# Nanobody design against a PepSY domain-containing protein

Target, from Rhodospirillales: MHRRLLLAGLMLALPARAQPLLPLPEAVRRVEARYLGRMIEAEVVPGRYHEMTPVVYELRWLTPRGDVLRIRVSAVDGALLDVNGQGMLEARRP

Starting nanobody (both chains numbered sequentially): QVQLVESGGGLVQVGGSLRLSCVVSGSIFGGYSIGWYRQAPGKRREMVADIFPSGNTDYAGSVKGRFTISRDNAKKTSYLQMNNVKPEDTGVYYCRLDPLYDYWGQGTQVTVSS

Modelled complex:
């Protein structure tokens, strides 16, 4: 039995850092903090120039009154970029 | 690092007008909503108005039609135009950068006198 020096050839290839998107449930929780209702649809879309983010969750948000708001949330940091639609005032949490 | 500085507060007569400013320094302004809040002595801080990066706005019912929020992205500034002020508008007015960051200014006092 020969004694051999084992070269521990574990090459730790550090992965290139991919910046994961904010999980959709977290984006939804940020909207829930400001508006009553629930998400009924979500789409991942490119950000607009003025939104200063590359990726956006575009949500359809059903209010308790039955209105549908369109809400845009940054998929990078959760910034609330736009809320649009009838019933915004009634759905706003105090 | 972000700093918010409110200005333009003061004494105003009932029915008068006042314009508040909030200057934001040190970080991106255009990608974030700006909110105005107010607090009267002995009361909880309440939302007054929001303006989103889109330019869409939202108002508390008590100020809708009397107050107008705006923003100037080049100056990193939000404005609150207060018209037809009432005694219940008295309080310290704060601006807030997007609730995610929870940054507040030090506030500016508005006092409505009869």
């Amino acid at each position: 039995m020969h004694r051999r020096l084992l070269l521990a050839g574990l090459m730790l290839a550090l992965p290139a850092r991919a910046q994961p998107l904010l999980p959709l449930p977290e984006a939804v929780r940020r909207v829930e903090a400001r508006y009553l209702g629930r998400m009924i649809e979500a789409e991942v879309v490119p950000g607009r120039y003025h939104e200063m983010t590359p990726v956006v969750y575009e949500l359809r948000w059903l209010t308790p009154r039955g209105d549908v708001l369109r809400i845009r949330v940054s998929a990078v940091d959760g910034a609330l970029l736009d809320v649009n639609g009838q019933g915004m005032l009634e759905a706003r949490r105090p | 690092q972000v700093q918010l500085v409110e200005s333009g507060g003061g004494l105003v007569q009932v029915g008068g007008s006042l314009r508040l400013s909030c200057v934001v320094s040190g970080s991106i302004f255009g990608g974030y909503s700006i909110g105005w809040y107010r607090q009267a002595p002995g009361k909880r801080r309440e939302m007054v108005a929001d303006i989103f990066p889109s330019g869409n706005t939202d108002y508390a019912g008590s100020v809708k039609g009397r107050f107008t929020i705006s923003r100037d992205n080049a100056k990193k500034t939000s404005y609150l135009q207060m018209n037809n002020v009432k005694p219940e508008d008295t309080g310290v007015y704060y601006c807030r950068l997007d609730p995610l960051y929870d940054y507040w200014g030090q506030g500016t006092q508005v006092t409505v006198s009869s």

All structures and binding effects here are computed predictions, not measurements.

## CDR3 and neighbouring loops

Problem: After binder mutations I28→R and D98→Y, does the nanobody attach better?

Solution: No, it is predicted to attach less well. R28 gains a salt bridge to target D77. Y98 trades aspartate's hydrogen bond to the target L80 backbone for one to the R30 backbone, and rests against R34 and L80. These contacts do not explain the loss, and the starting design remains the running best.

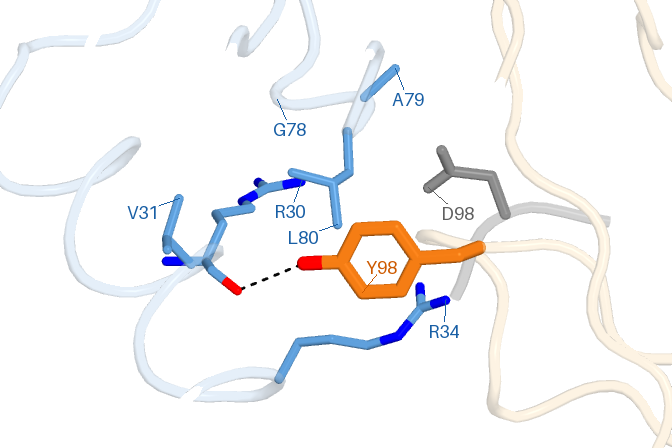
D98→Y near target R30, R34 and L80, with the old side chain gray, the new one orange and target residues blue. These views use one predicted model apiece and draw its polar contacts as dashes; the discussion ignores those that don't recur across predictions.

Problem: Would a binder with F52→V and D58→E beat the running best?

Solution: Probably not; it is predicted to fall far short, with no reliable placement on the target. F52 lies across target L80–V83, while D58 engages target Y35, M88 and R92. Valine may cover too little of that surface, though glutamate's extra length could also matter.

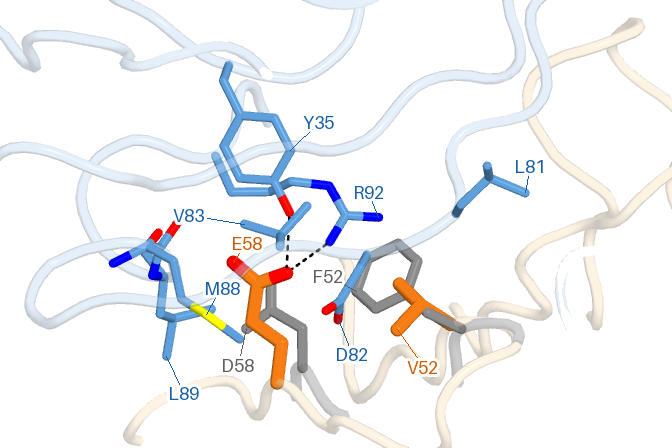
F52→V and D58→E near target Y35, L81–V83, M88 and R92.

Problem: How do binder mutations P99→D and L100→P affect complex formation?

Solution: It is predicted to be favoured, and both carry forward. Position 99, previously without a steady partner, forms a salt bridge with target R34. P100 keeps leucine's contact with target D77 and adds A79. Binder Y37 gains a hydrogen bond to target R92 as D58 loses its salt bridge there. Charge pairing or a reshaped CDR3 could be responsible.

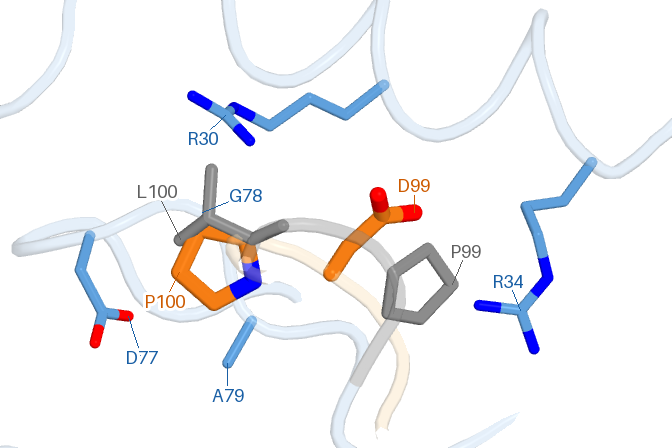
P99→D and L100→P near target R34, D77 and A79.

Problem: After S54→R and P100→I, does the nanobody bind more or less avidly?

Solution: Far less avidly in the model, which finds no dependable arrangement. Binder S54 hydrogen-bonds to target D82 and pairs backbones with L81, a close fit that arginine may crowd. Isoleucine also removes proline's constraint on CDR3.

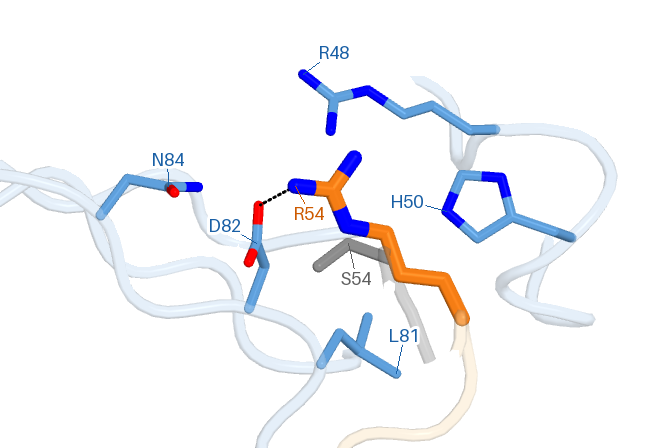
S54→R near target R48, L81 and D82.

Problem: Does the binder attach better with D50→S and P100→V?

Solution: No, predicted attachment is much weaker. Neutral S50 gives up the salt bridge to target R92 and only grazes R34, while V100 keeps target A79 but loses D77. Binder D58 regains its bridge to R92, apparently without making up the difference.

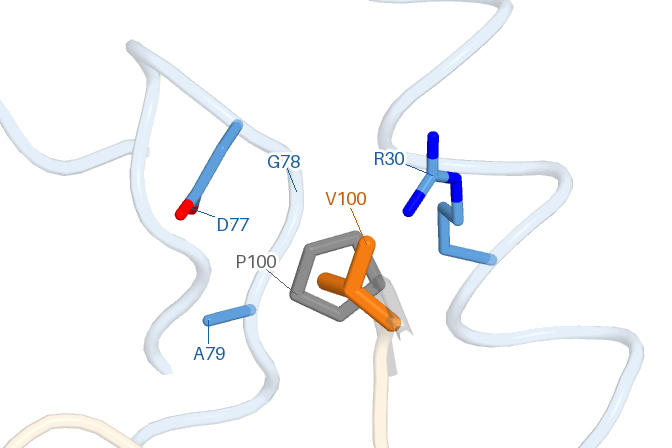
P100→V near target D77 and A79.

Problem: Would a binder with G30→S and P100→Y outdo the running best?

Solution: Probably not; it is expected to fall short. Like glycine, S30 only brushes target H50 and M52. Y100 leaves target D77 and A79 to hydrogen-bond with E26 and R30, and binder D98 and D102 form salt bridges with that arginine. The new polar contacts may not repay the lost packing.

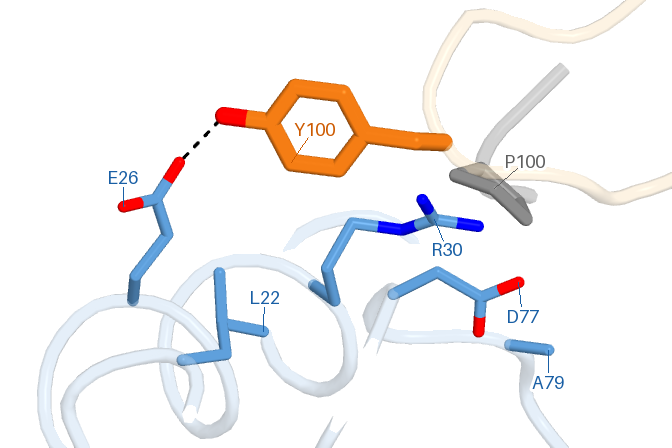
P100→Y near target E26, R30, D77 and A79.

## CDR2 and CDR1

Problem: What do binder mutations N56→S and D58→R do to complex formation?

Solution: It is predicted to be strongly disfavoured, and the binder's position becomes uncertain. In the running best, N56 hydrogen-bonds to the target V83 backbone and D58 touches M88. Serine may be too short, and arginine brings positive charge near target R92.

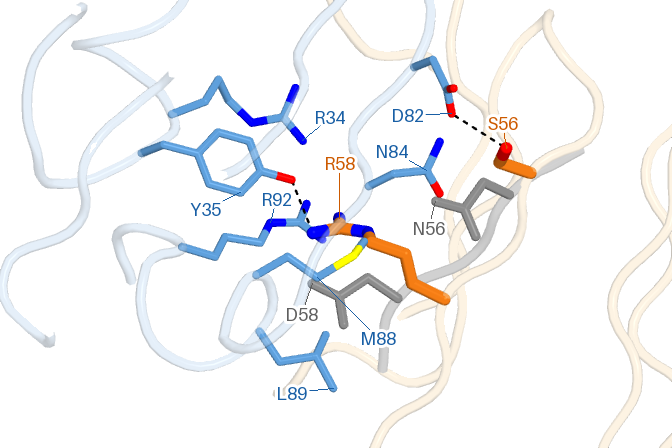
N56→S and D58→R near target D82, M88 and R92.

Problem: Do F52→L and S54→N make the nanobody bind more or less avidly?

Solution: Much less avidly, the prediction suggests, with no convincing docked structure. Both original residues grip the target strand around L81 and D82. Losing a flat ring while enlarging the nearby serine may spoil that fit.

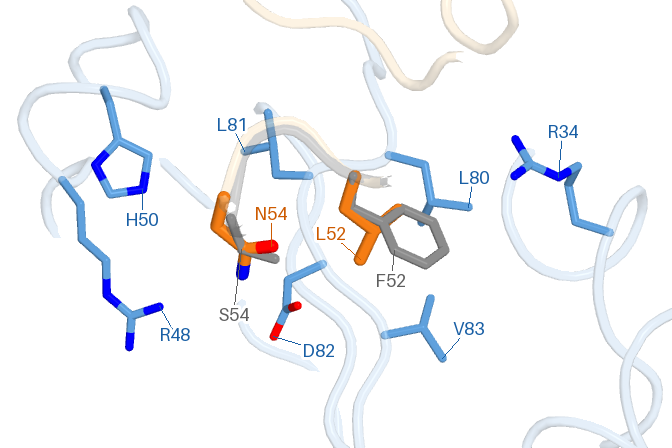
F52→L and S54→N laid onto the earlier design's pose, near target L80–V83.

Problem: Is attachment better after binder mutations G30→I and Y32→F?

Solution: No, it is predicted to be far worse, without a trustworthy binding mode. Y32 hydrogen-bonds to target D77 and rests on A79, and phenylalanine lacks its hydroxyl. Branched isoleucine could also distort the loop where glycine skims target H50 and M52.

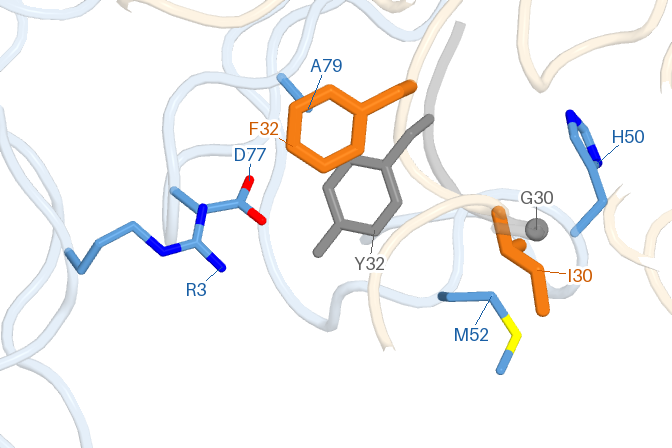
G30→I and Y32→F near target H50, M52, D77 and A79.

Problem: Would a binder with I28→R and Y59→W surpass the running best?

Solution: Most likely, yes, by prediction, and both carry forward. R28 forms a salt bridge with target D77 where isoleucine had no steady contact. W59, like tyrosine, hardly reaches target L89. Binder S33 gains a hydrogen bond to the target L80 backbone, while P100 leaves A79. The bridge is a plausible cause, but the step does not isolate it.

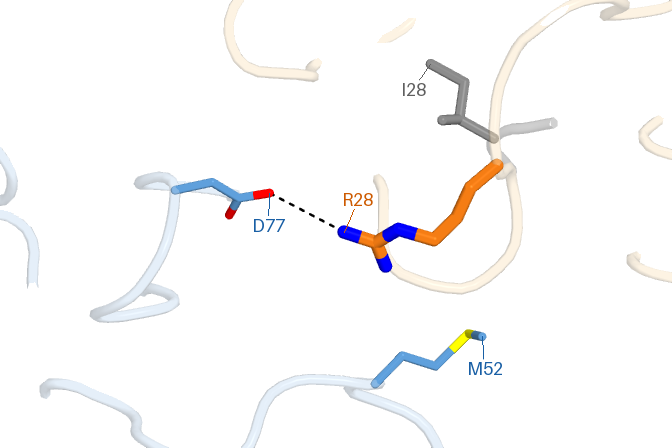
I28→R near target M52 and D77.

## Contacts with the target's arginines and strand

Problem: How does complex formation respond to binder mutations W59→Y and D98→Y?

Solution: It is predicted to be favoured, making this the running best. Restored Y59 stays marginal to target L89. Y98 replaces a salt bridge to target R34 with packing against it and a hydrogen bond to R92; an aromatic ring suits arginine's flat charged group. Binder R28 adds a bond to the target M52 backbone, though F52 leaves target L80 and D58 leaves Y35. The design now contains the pair that lost in the first step, so its value appears to depend on binder positions 99 and 100.

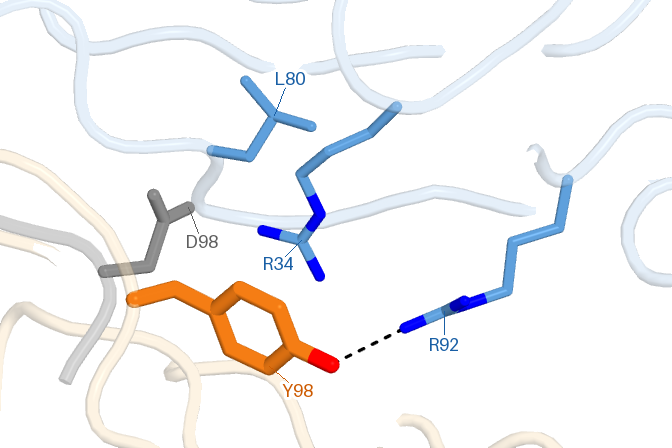
D98→Y near target R34, L80 and R92.

Problem: After Y98→D and D99→R, is the nanobody more or less avid?

Solution: Less avid, according to the model. D98 swaps tyrosine's contacts for salt bridges with target R30 and R34, and previously unengaged position 99 makes a backbone hydrogen bond to R30. However, binder R28 loses target D77, and binder R96 approaches the like-charged R34, which may offset those gains.

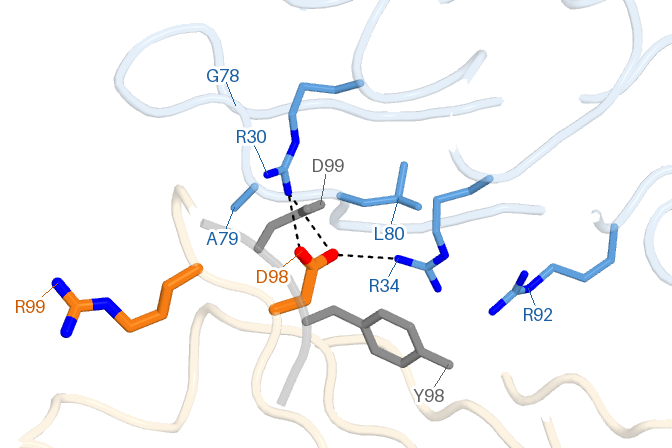
Y98→D and D99→R near target R30, R34 and R92.

Problem: Does the binder attach better with S54→K and D58→A?

Solution: No, it is predicted to attach far less well, and its placement is unresolved. Lysine could in principle pair with target D82, but may not fit serine's space. Alanine offers less to target M88 and L89, which D58 now touches.

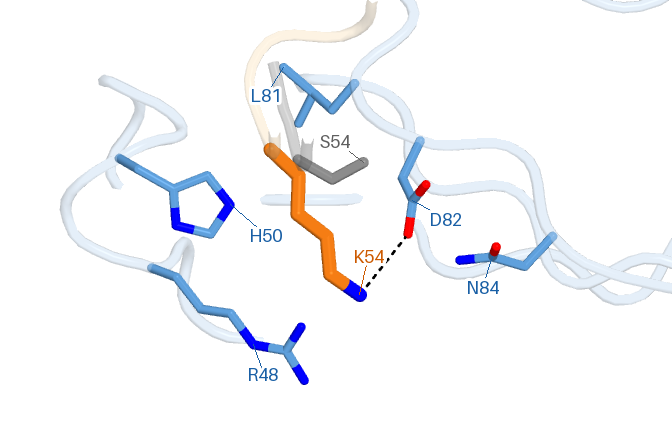
S54→K near target R48, L81 and D82.

Problem: Would a binder with F52→Y and P100→D beat the running best?

Solution: Probably not; it is expected to trail by a wide margin. Y52 keeps the strand contacts, adds target L80 and hydrogen-bonds to Y35. D100 forms a salt bridge with target R30, which proline only grazed. Binder R28 loses its bond to target M52, but the contacts do not account for so large a drop.

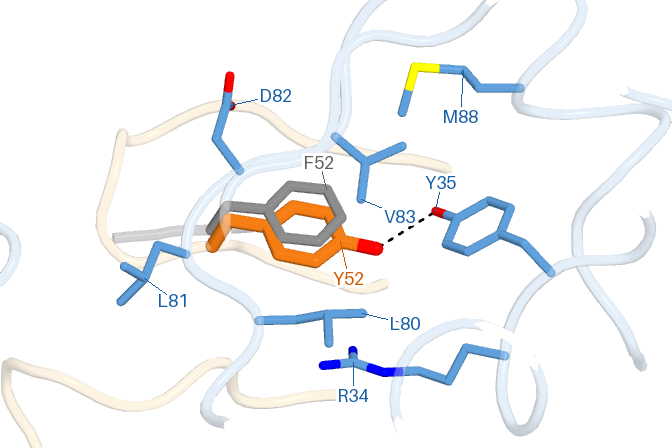
F52→Y near target Y35 and L80–V83.

Problem: What is the effect of binder mutations G31→S and Y98→R on complex formation?

Solution: It is predicted to be heavily disfavoured. Position 31 remains peripheral. R98 still lies against target R34, now with like charges together, and loses the bond to R92. The binder shifts, and its R28, S33 and Y37 lose hydrogen bonds to the target. Repulsion is a likely contributor.

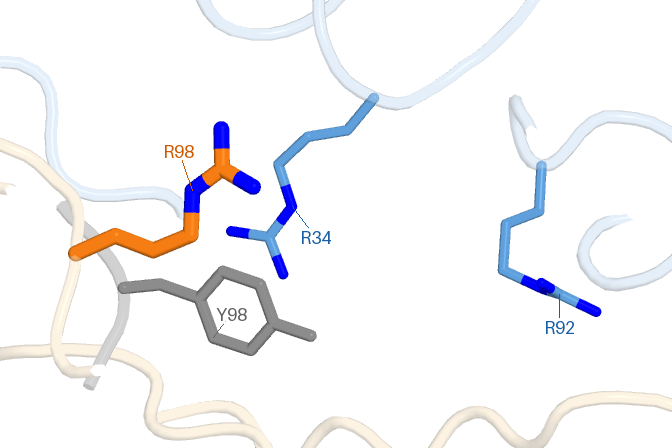
Y98→R near target R34 and R92.

Problem: With F52→S and Y98→R, does the nanobody bind more or less avidly?

Solution: Far less avidly, by prediction, with no credible docking. Serine removes the ring covering target L81–V83, and arginine replaces the ring beside the positive target R34. Either could undermine the interface.

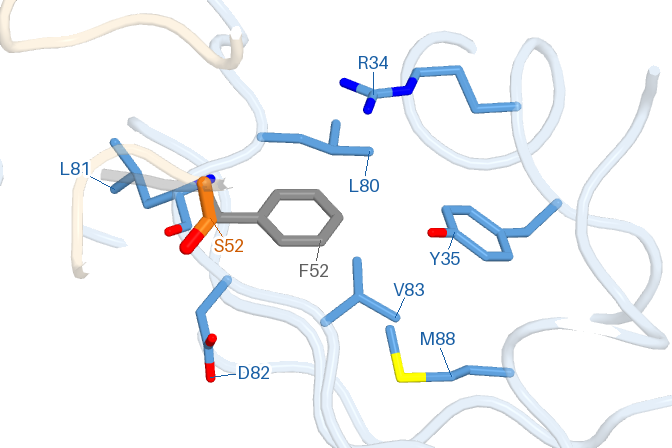
F52→S laid onto the earlier design's pose, near target L80–V83.

Problem: Do binder mutations G30→S and Y98→D improve attachment?

Solution: No, modelled attachment weakens. S30 scarcely contacts the target, while D98 again bridges to target R30 and R34. Once more binder R28 loses target D77 and binder R96 nears R34. The repeat suggests that these costs follow from replacing tyrosine with aspartate.

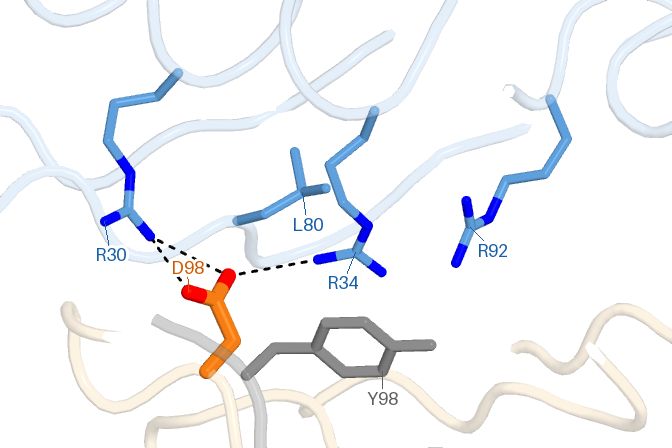
Y98→D near target R30, R34 and R92.

Problem: Would a binder with F52→L and D99→T overtake the running best?

Solution: Probably not; it is predicted to fall short. L52 keeps target L81–V83 and adds L80, and binder N56 gains a hydrogen bond to target D82. Neither residue at 99 has a steady partner. The contacts leave the decline unexplained, though leucine evidently can occupy this site.

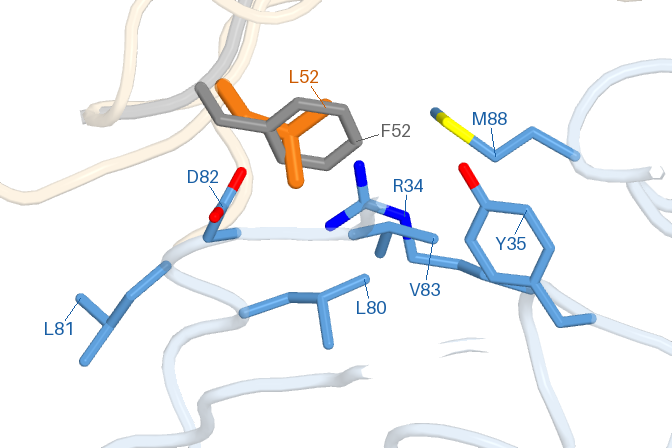
F52→L near target L80–V83.

## What this target wants from a binder

The overall best carries I28→R, D98→Y, P99→D and L100→P. It is predicted to bind far better than the start, with a confidently modelled interface.

Final sequence: QVQLVESGGGLVQVGGSLRLSCVVSGSRFGGYSIGWYRQAPGKRREMVADIFPSGNTDYAGSVKGRFTISRDNAKKTSYLQMNNVKPEDTGVYYCRLYDPYDYWGQGTQVTVSS

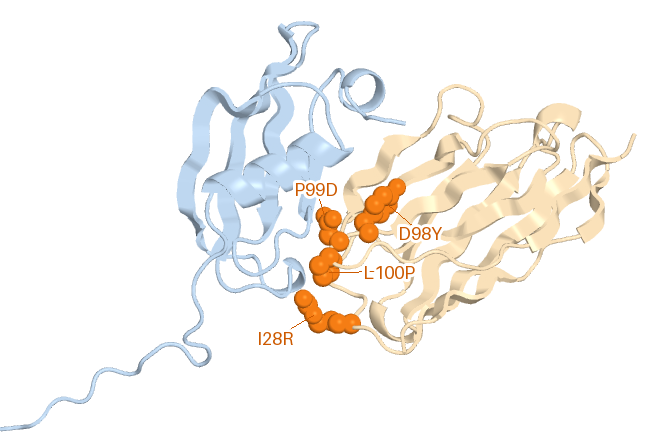
The final complex, with the target pale blue, the binder pale orange and side chains that differ from the start as orange spheres.

The predictions favour a close CDR2 fit along target L81–V83: phenylalanine at binder 52, proline at 53, a small hydrogen-bonding serine at 54 and asparagine at 56, with D58 against target M88 and L89. In CDR1, they favour arginine at 28 and tyrosine at 32 facing target D77, while S33 bonds to the L80 backbone.

Target R92 is met by the binder's acidic D50, along with Y37, M47 and Y98. Tyrosine at 98 also covers target R34, but is favoured only in a design with D99 and P100, which may shape CDR3 despite making little direct contact in the end.

The predictions argue against larger residues at 54, small ones at 52, arginine at 58 or 98, and replacing P100. Because mutations came in pairs, these preferences are inferences, and an added salt bridge alone is no guarantee of better predicted binding.